A nanobody against the Spo0A homolog of Syntrophaceticus schinkii

The target was the stage 0 sporulation protein A homolog from Syntrophaceticus schinkii, possibly a single domain of it. The site comprised a stretch of extended chain, the helices on either side and the connecting loops. Nothing here was measured: every structure and every effect on binding is a prediction.

Target sequence: MRPLKIAAADDERGVLLLLKSILSKMDGIQLVGVSENAATAIELVKSQKPDLALLDIELPDMKGIELAEKLRLIKPDLYIDIHYRS

Starting nanobody: QVQLQESGGGLVQAGGSLRLSCAASGSLVSDLDMGWYRQAPGKQRELVAHSTTDGNTKYADSVKGRFTISRDNAKNTVYLQMNSLKPEDTAVYYCNAELRPSPSLLRFYWGQGTQVTVSS

Modelled complex:
Amino acid sequence: MRPLKIAAADDERGVLLLLKSILSKMDGIQLVGVSENAATAIELVKSQKPDLALLDIELPDMKGIELAEKLRLIKPDLYIDIHYRS
Amino acid sequence: QVQLQESGGGLVQAGGSLRLSCAASGSLVSDLDMGWYRQAPGKQRELVAHSTTDGNTKYADSVKGRFTISRDNAKNTVYLQMNSLKPEDTAVYYCNAELRPSPSLLRFYWGQGTQVTVSS
Repeated sequence: MRPLKIAAADDERGVLLLLKSILSKMDGIQLVGVSENAATAIELVKSQKPDLALLDIELPDMKGIELAEKLRLIKPDLYIDIHYRS
Repeated sequence: QVQLQESGGGLVQAGGSLRLSCAASGSLVSDLDMGWYRQAPGKQRELVAHSTTDGNTKYADSVKGRFTISRDNAKNTVYLQMNSLKPEDTAVYYCNAELRPSPSLLRFYWGQGTQVTVSS
């Protein structure tokens, strides 16, 4: 069974480093990239074709919900999980 | 699109040595942060060795002094030299590459793994 490919986008570098540390240890998944903004998240999805994208709801260039809509046009079978801080 | 192929795994007696290779295509290894991870049965995957493009290396405490990561740019290949092998080193070893195309983007690539078995 092939691993689940995951990409993440969050403007906080520390969150991305924590995700990298956690996900690199997990069986059955591969973190295929991280980005700090929506523009590079789009590049990442195009190049790495992940199965799942973990998006922060607030990115510097675009809201996470808007990014999710654009990513679904690019890769319609992409699963998207959006997180926000309350 | 970077592709990584590991080789060099096998069965070796405790105290022995083995060299793993990770051949890269789609990018130059000189442009990649490269690493080796391993996963033993029933355990989490762990970082073994890491080499940055600017020449910094780090190793897991359990392998320091026994394992060495190195690069051969002419062959576009990264190695893990494993000396003084112990049964506890038995695992599948994975090559990993990190490419930073811009300050805001990291791309990660993984090989399929090569089995290392150290018999007592």

Numbering is sequential along each chain, not an antibody scheme. The nanobody laid CDR3 along target Val32 to Glu36, while framework residues met the target around Ser24, Lys25 and Gln30. Each mutant carried one replacement in the nanobody and was compared with the incumbent, the best design up to that point.

The first mutant was Phe108Trp, in CDR3. The phenylalanine lay against target Lys20 and Leu31 through Val34, with its backbone hydrogen-bonded to Val32 and Gln48. Under this replacement, predicted affinity went down sharply. No reliable binding mode emerged, perhaps because the indole was too large to fit while the backbone stayed paired.

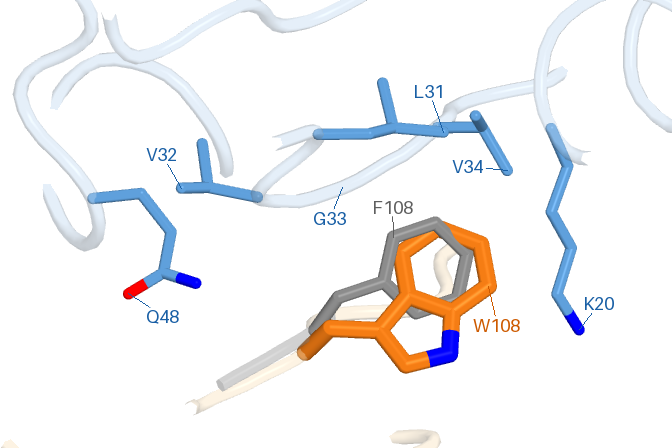
Phe108Trp beside target Lys20, Leu31 to Val34 and Gln48, with the old side chain gray, the new one orange and target residues blue. Throughout, dashed lines are the polar contacts of just the one model drawn; the discussion ignores those that don't recur across predictions.

Leu105Ile changed a CDR3 leucine resting on target Ser35, Thr40 and Leu44. Modelled binding afterwards was weaker. Isoleucine touched the same residues, so the contacts did not explain the loss, though branching nearer the backbone may have suited this surface less well.

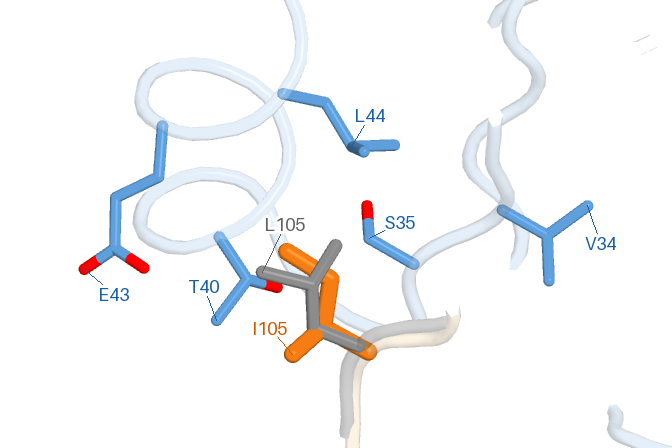
Leu105Ile with target Val34, Ser35, Thr40, Glu43 and Leu44.

Next door came Ser104Asn. The serine made a main-chain hydrogen bond with target Glu36 and also bonded to Asn37. This mutant was predicted to keep about the incumbent's affinity. Asparagine held the Glu36 bond, leaned on that residue and bonded through its backbone to Thr40, while the Asn37 bond and one from nanobody Tyr109 to target Gln48 disappeared. Gains and losses apparently balanced, and serine stayed.

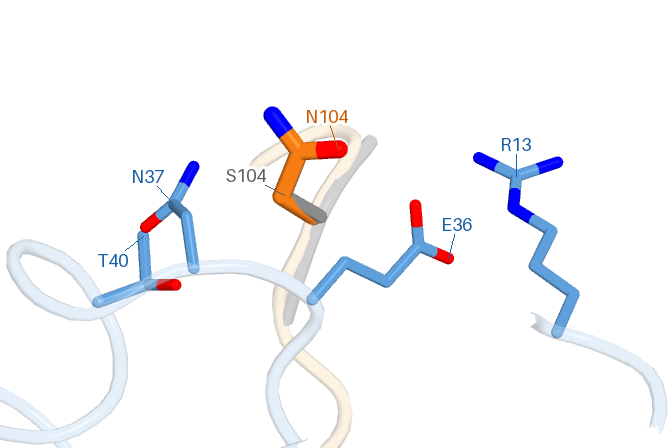
Ser104Asn with target Arg13, Glu36, Asn37 and Thr40.

Glu98Ala removed a CDR3 carboxylate that formed a salt bridge with target Lys20. On this prediction, it would make binding much weaker. The nanobody had no convincing placement, suggesting that the charge pair helped fix its position.

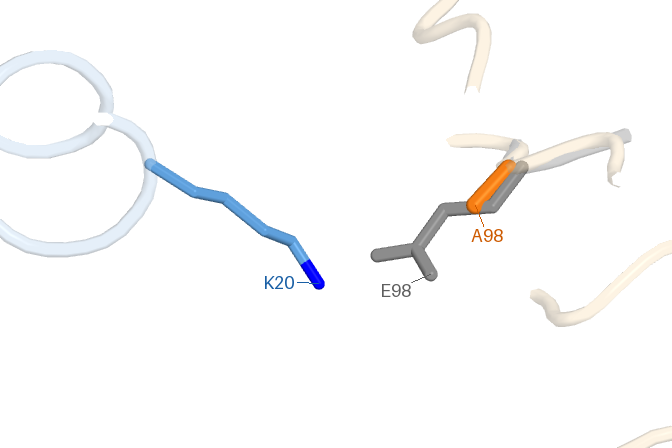
Glu98Ala, overlaid on the incumbent's pose, with target Lys20.

Asp31Arg reversed a charge in CDR1, at a residue with no persistent target contact. Under it, computed affinity went up. The arginine made no lasting contact either, leaving the gain unexplained, although longer-range electrostatics or a change in the loop were possibilities. This mutant became the incumbent.

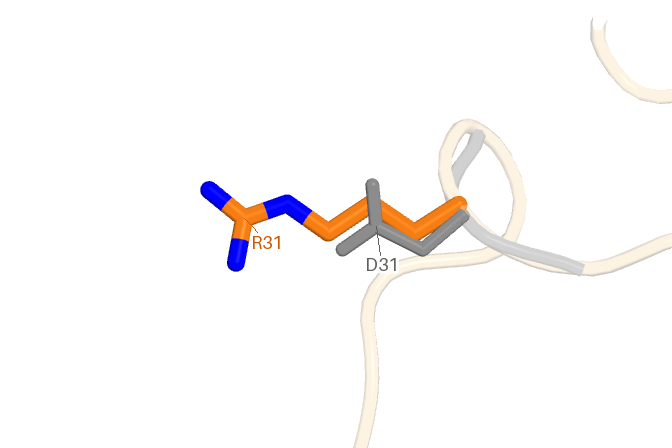
Asp31Arg, with no target residue close enough to draw.

Arg107Pro replaced a CDR3 arginine that hydrogen-bonded to target Ser47 and lay against Gln48. Predicted binding was far weaker, and the complex could not be modelled with confidence. Position 107 sat between residues whose backbones paired with target Val34 and Val32, and proline's constrained ring probably disrupted that extended segment.

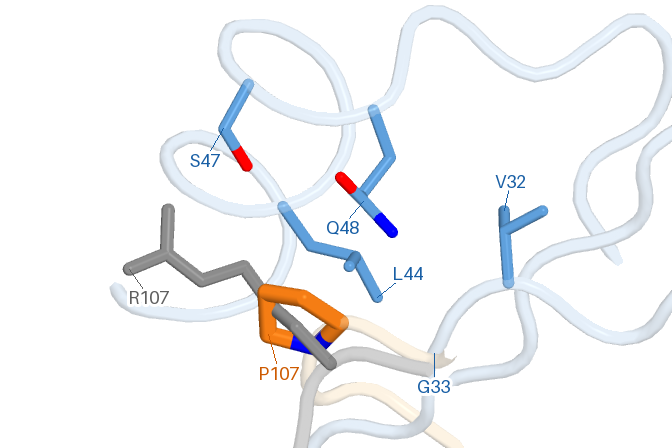
Arg107Pro, overlaid on the incumbent's pose, with target Val32, Gly33, Leu44, Ser47 and Gln48.

Leu105Phe returned to the leucine that now contacted target Ser35, Thr40, Glu43 and Leu44. The mutant was expected to lose much of its affinity. It found no dependable pose. Taken with the isoleucine result, this suggested a surface selective for leucine's shape, with little room for a ring.

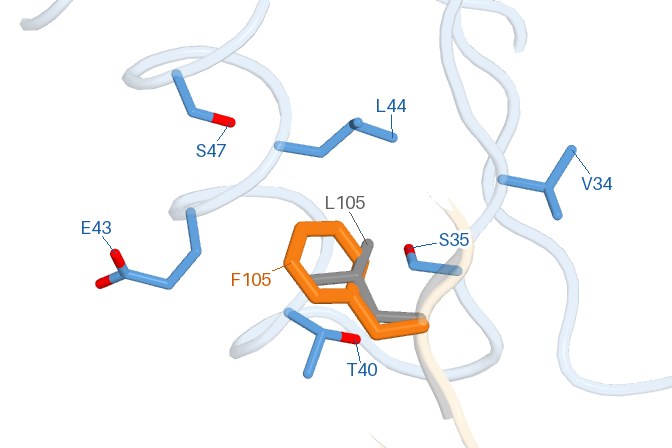
Leu105Phe with target Val34, Ser35, Thr40, Glu43, Leu44 and Ser47.

Arg107Leu put an aliphatic side chain in place of the arginine that touched target Ser47 and Gln48. On this prediction, binding would be stronger. Leucine only grazed Val32, Gly33, Leu44, Ser47 and Gln48, and nanobody Tyr37 lost contact with target Ser24, so tighter packing was not evident. Leucine may have suited this partly nonpolar patch while, unlike proline, leaving the backbone free to pair. It joined Arg31 in the incumbent.

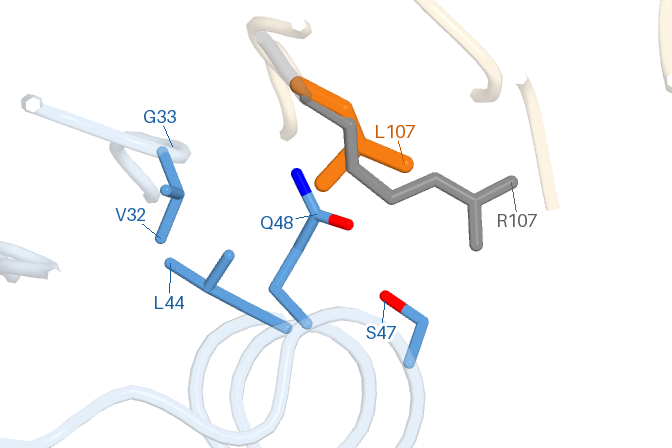
Arg107Leu with target Val32, Gly33, Leu44, Ser47 and Gln48.

Glu98Leu exchanged the salt-bridge partner of target Lys20 for a nonpolar residue of similar size. Predicted affinity went down. Leucine made no sustained target contact, and a new backbone bond from nanobody Ser104 to target Thr40 did not compensate. Bulk evidently could not stand in for charge.

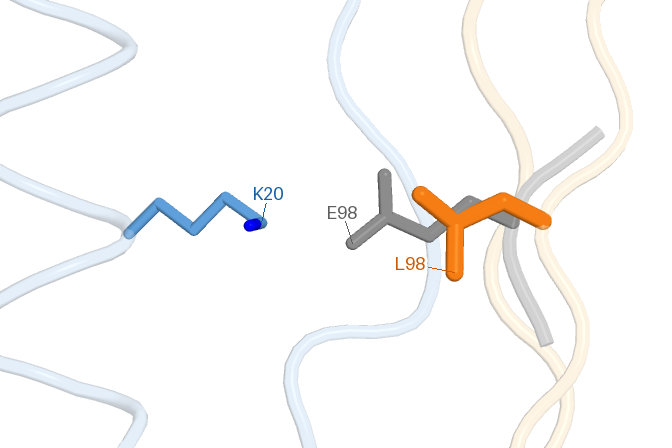
Glu98Leu with target Lys20.

Ser30Thr added a methyl group to a CDR1 residue that did not engage the target. Modelled binding was about the same. Threonine also stayed off the interface, presumably why it mattered so little, and it was not kept.

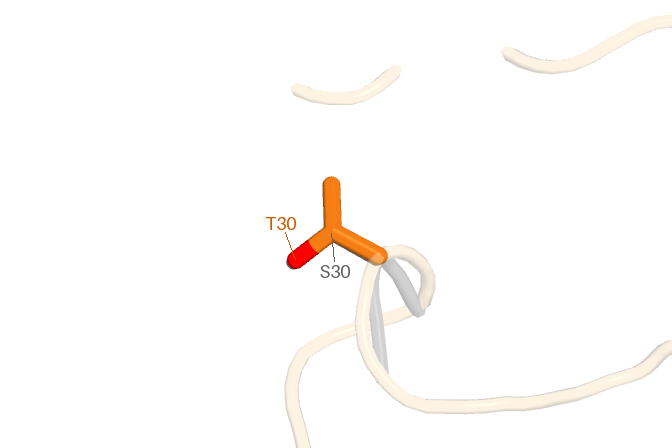
Ser30Thr, with no target residue within drawing range.

Asn56Arg added a positive charge in CDR2, where the asparagine had no stable target contact. The mutant was predicted to roughly match the incumbent's affinity. Arginine found no partner and was not adopted, so the benefit seen at position 31 did not seem to come from net charge alone.

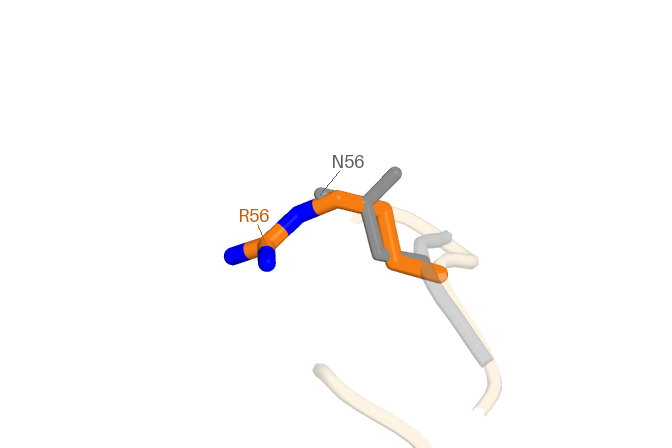
Asn56Arg, with no target residue near enough to show.

Tyr109Lys replaced the CDR3 ring that rested on target Gln48. By this prediction, binding would be much weaker. No credible complex formed. A flexible, charged lysine probably could not supply the flat surface that tyrosine offered the glutamine, and the ring may also have supported CDR3 itself.

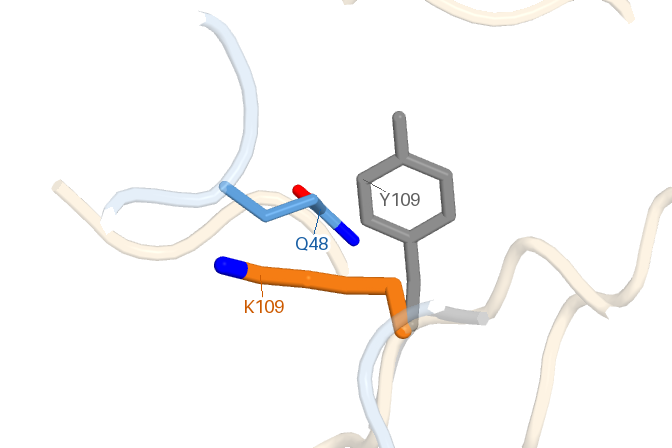
Tyr109Lys, overlaid on the incumbent's pose, with target Gln48.

Phe108Ile revisited the ring lying against target Lys20 and Leu31 through Val34. Under this replacement, computed affinity went up. Isoleucine retained the backbone bonds to Val32 and Gln48 and the packing on Leu31, Val32 and Gly33, but no longer reached Lys20 or Val34. Nanobody Leu106 now met target Lys20, and nanobody Tyr37 regained target Ser24. Given the tryptophan result, a smaller, strand-favoring side chain probably let its neighbors settle closer. Ile108 entered the incumbent alongside Arg31 and Leu107.

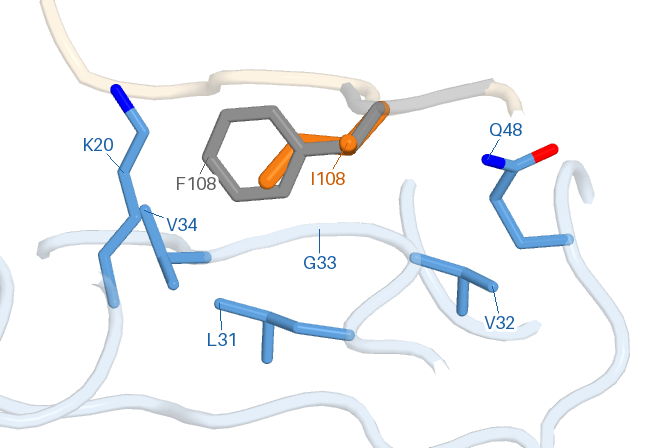
Phe108Ile with target Lys20, Leu31 to Val34 and Gln48.

Glu98Trp placed an indole where glutamate paired with target Lys20. Predicted binding was weaker. Tryptophan only brushed the lysine, which now lay near the like charge of nanobody Arg100. As with alanine and leucine, the missing carboxylate was the likeliest cause.

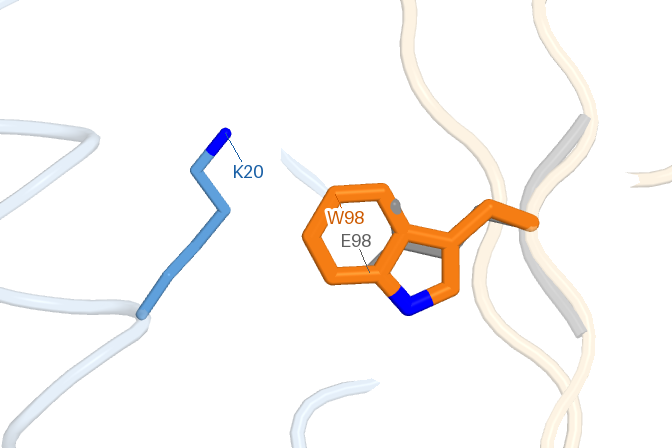
Glu98Trp with target Lys20.

Asn56Arg was then tried on the newer incumbent, where the asparagine still had no regular target contact. The mutant was expected to keep about the same affinity. Arginine again engaged nothing consistently and was set aside.

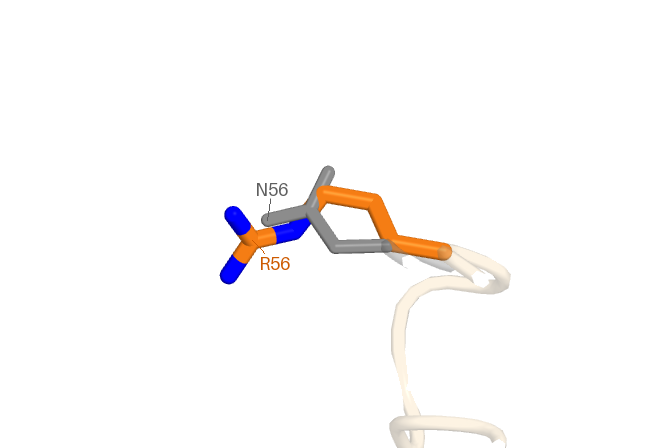
Asn56Arg on the newer incumbent, with no target residue close enough to draw.

Ser30Thr was also repeated, the serine still lacking a target partner. On this prediction, it would make binding little different. Threonine gained no partner either, and serine remained.

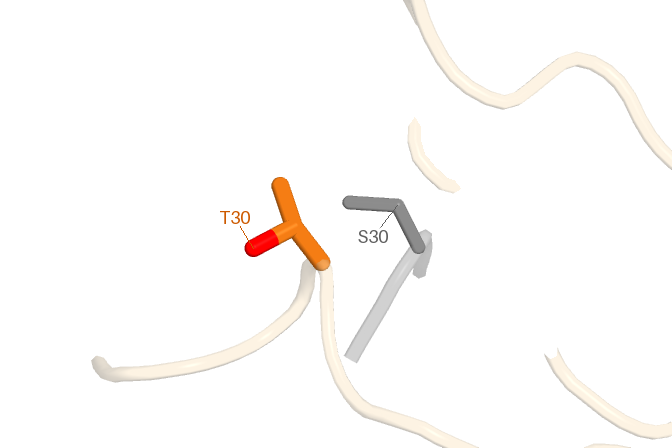
Ser30Thr on the newer incumbent, with no target residue near enough to show.

Ser104Thr altered the serine that now lay against target Glu36 and hydrogen-bonded to Glu36, Asn37 and Thr40. Modelled affinity held about steady. Threonine kept the same partners, while nanobody Leu105 lost contact with target Glu43. Like asparagine, it preserved the main-chain bond to Glu36, which probably mattered more than the side chain. It was not carried forward.

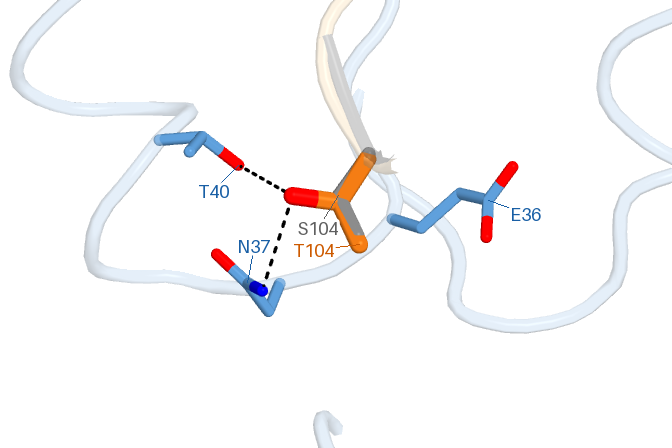
Ser104Thr with target Glu36, Asn37 and Thr40.

Leu106Glu introduced an acid at the CDR3 leucine that packed against target Lys20 and Val34 and paired with the Val34 backbone. Predicted binding was far weaker. The mutant had no trustworthy pose. Despite the nearby lysine, this spot apparently needed a nonpolar side chain, and burying a carboxylate against valine would be costly.

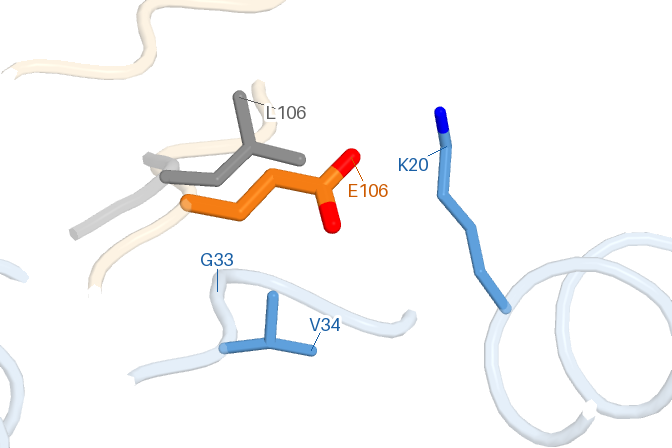
Leu106Glu, overlaid on the incumbent's pose, with target Lys20, Gly33 and Val34.

The best design overall carried Asp31Arg, Arg107Leu and Phe108Ile. It was predicted to bind far better than the starting nanobody, with a confidently modelled interface in which Leu107 rested on target Leu44.

Final nanobody: QVQLQESGGGLVQAGGSLRLSCAASGSLVSRLDMGWYRQAPGKQRELVAHSTTDGNTKYADSVKGRFTISRDNAKNTVYLQMNSLKPEDTAVYYCNAELRPSPSLLLIYWGQGTQVTVSS

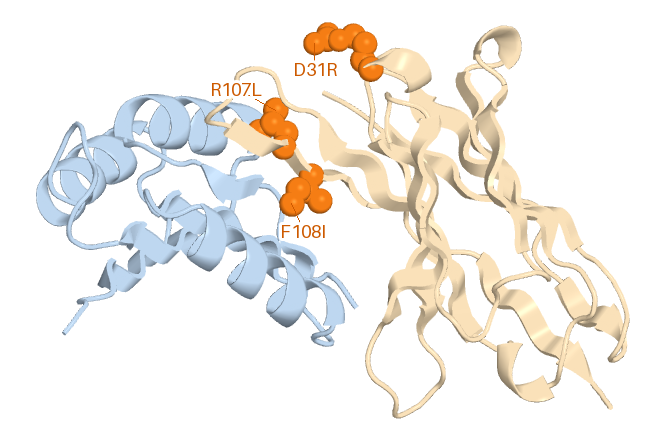
The final complex, with the target pale blue, the nanobody pale orange and side chains that differ from the start as orange spheres.

For this target, the predictions favored an extended CDR3 whose backbone at positions 104, 106 and 108 paired with target Glu36, Val34 and Val32. They favored leucine at 105 against target Thr40, Glu43 and Leu44, leucine at 106 against Lys20 and Val34, and leucine at 107 near Leu44. Nanobody position 108 did best with a compact isoleucine over target Leu31 to Gly33, 109 with tyrosine on Gln48, and 98 with glutamate opposite Lys20. Position 104 accepted small polar residues, and arginine at 31 helped for reasons that remained unclear. The framework contacts from Tyr37, Gln44, Arg45 and Trp110 were never tested by replacement. The predictions argued against losing the carboxylate at 98, and against isoleucine or phenylalanine at 105, an acid at 106, proline at 107, tryptophan at 108 and lysine at 109.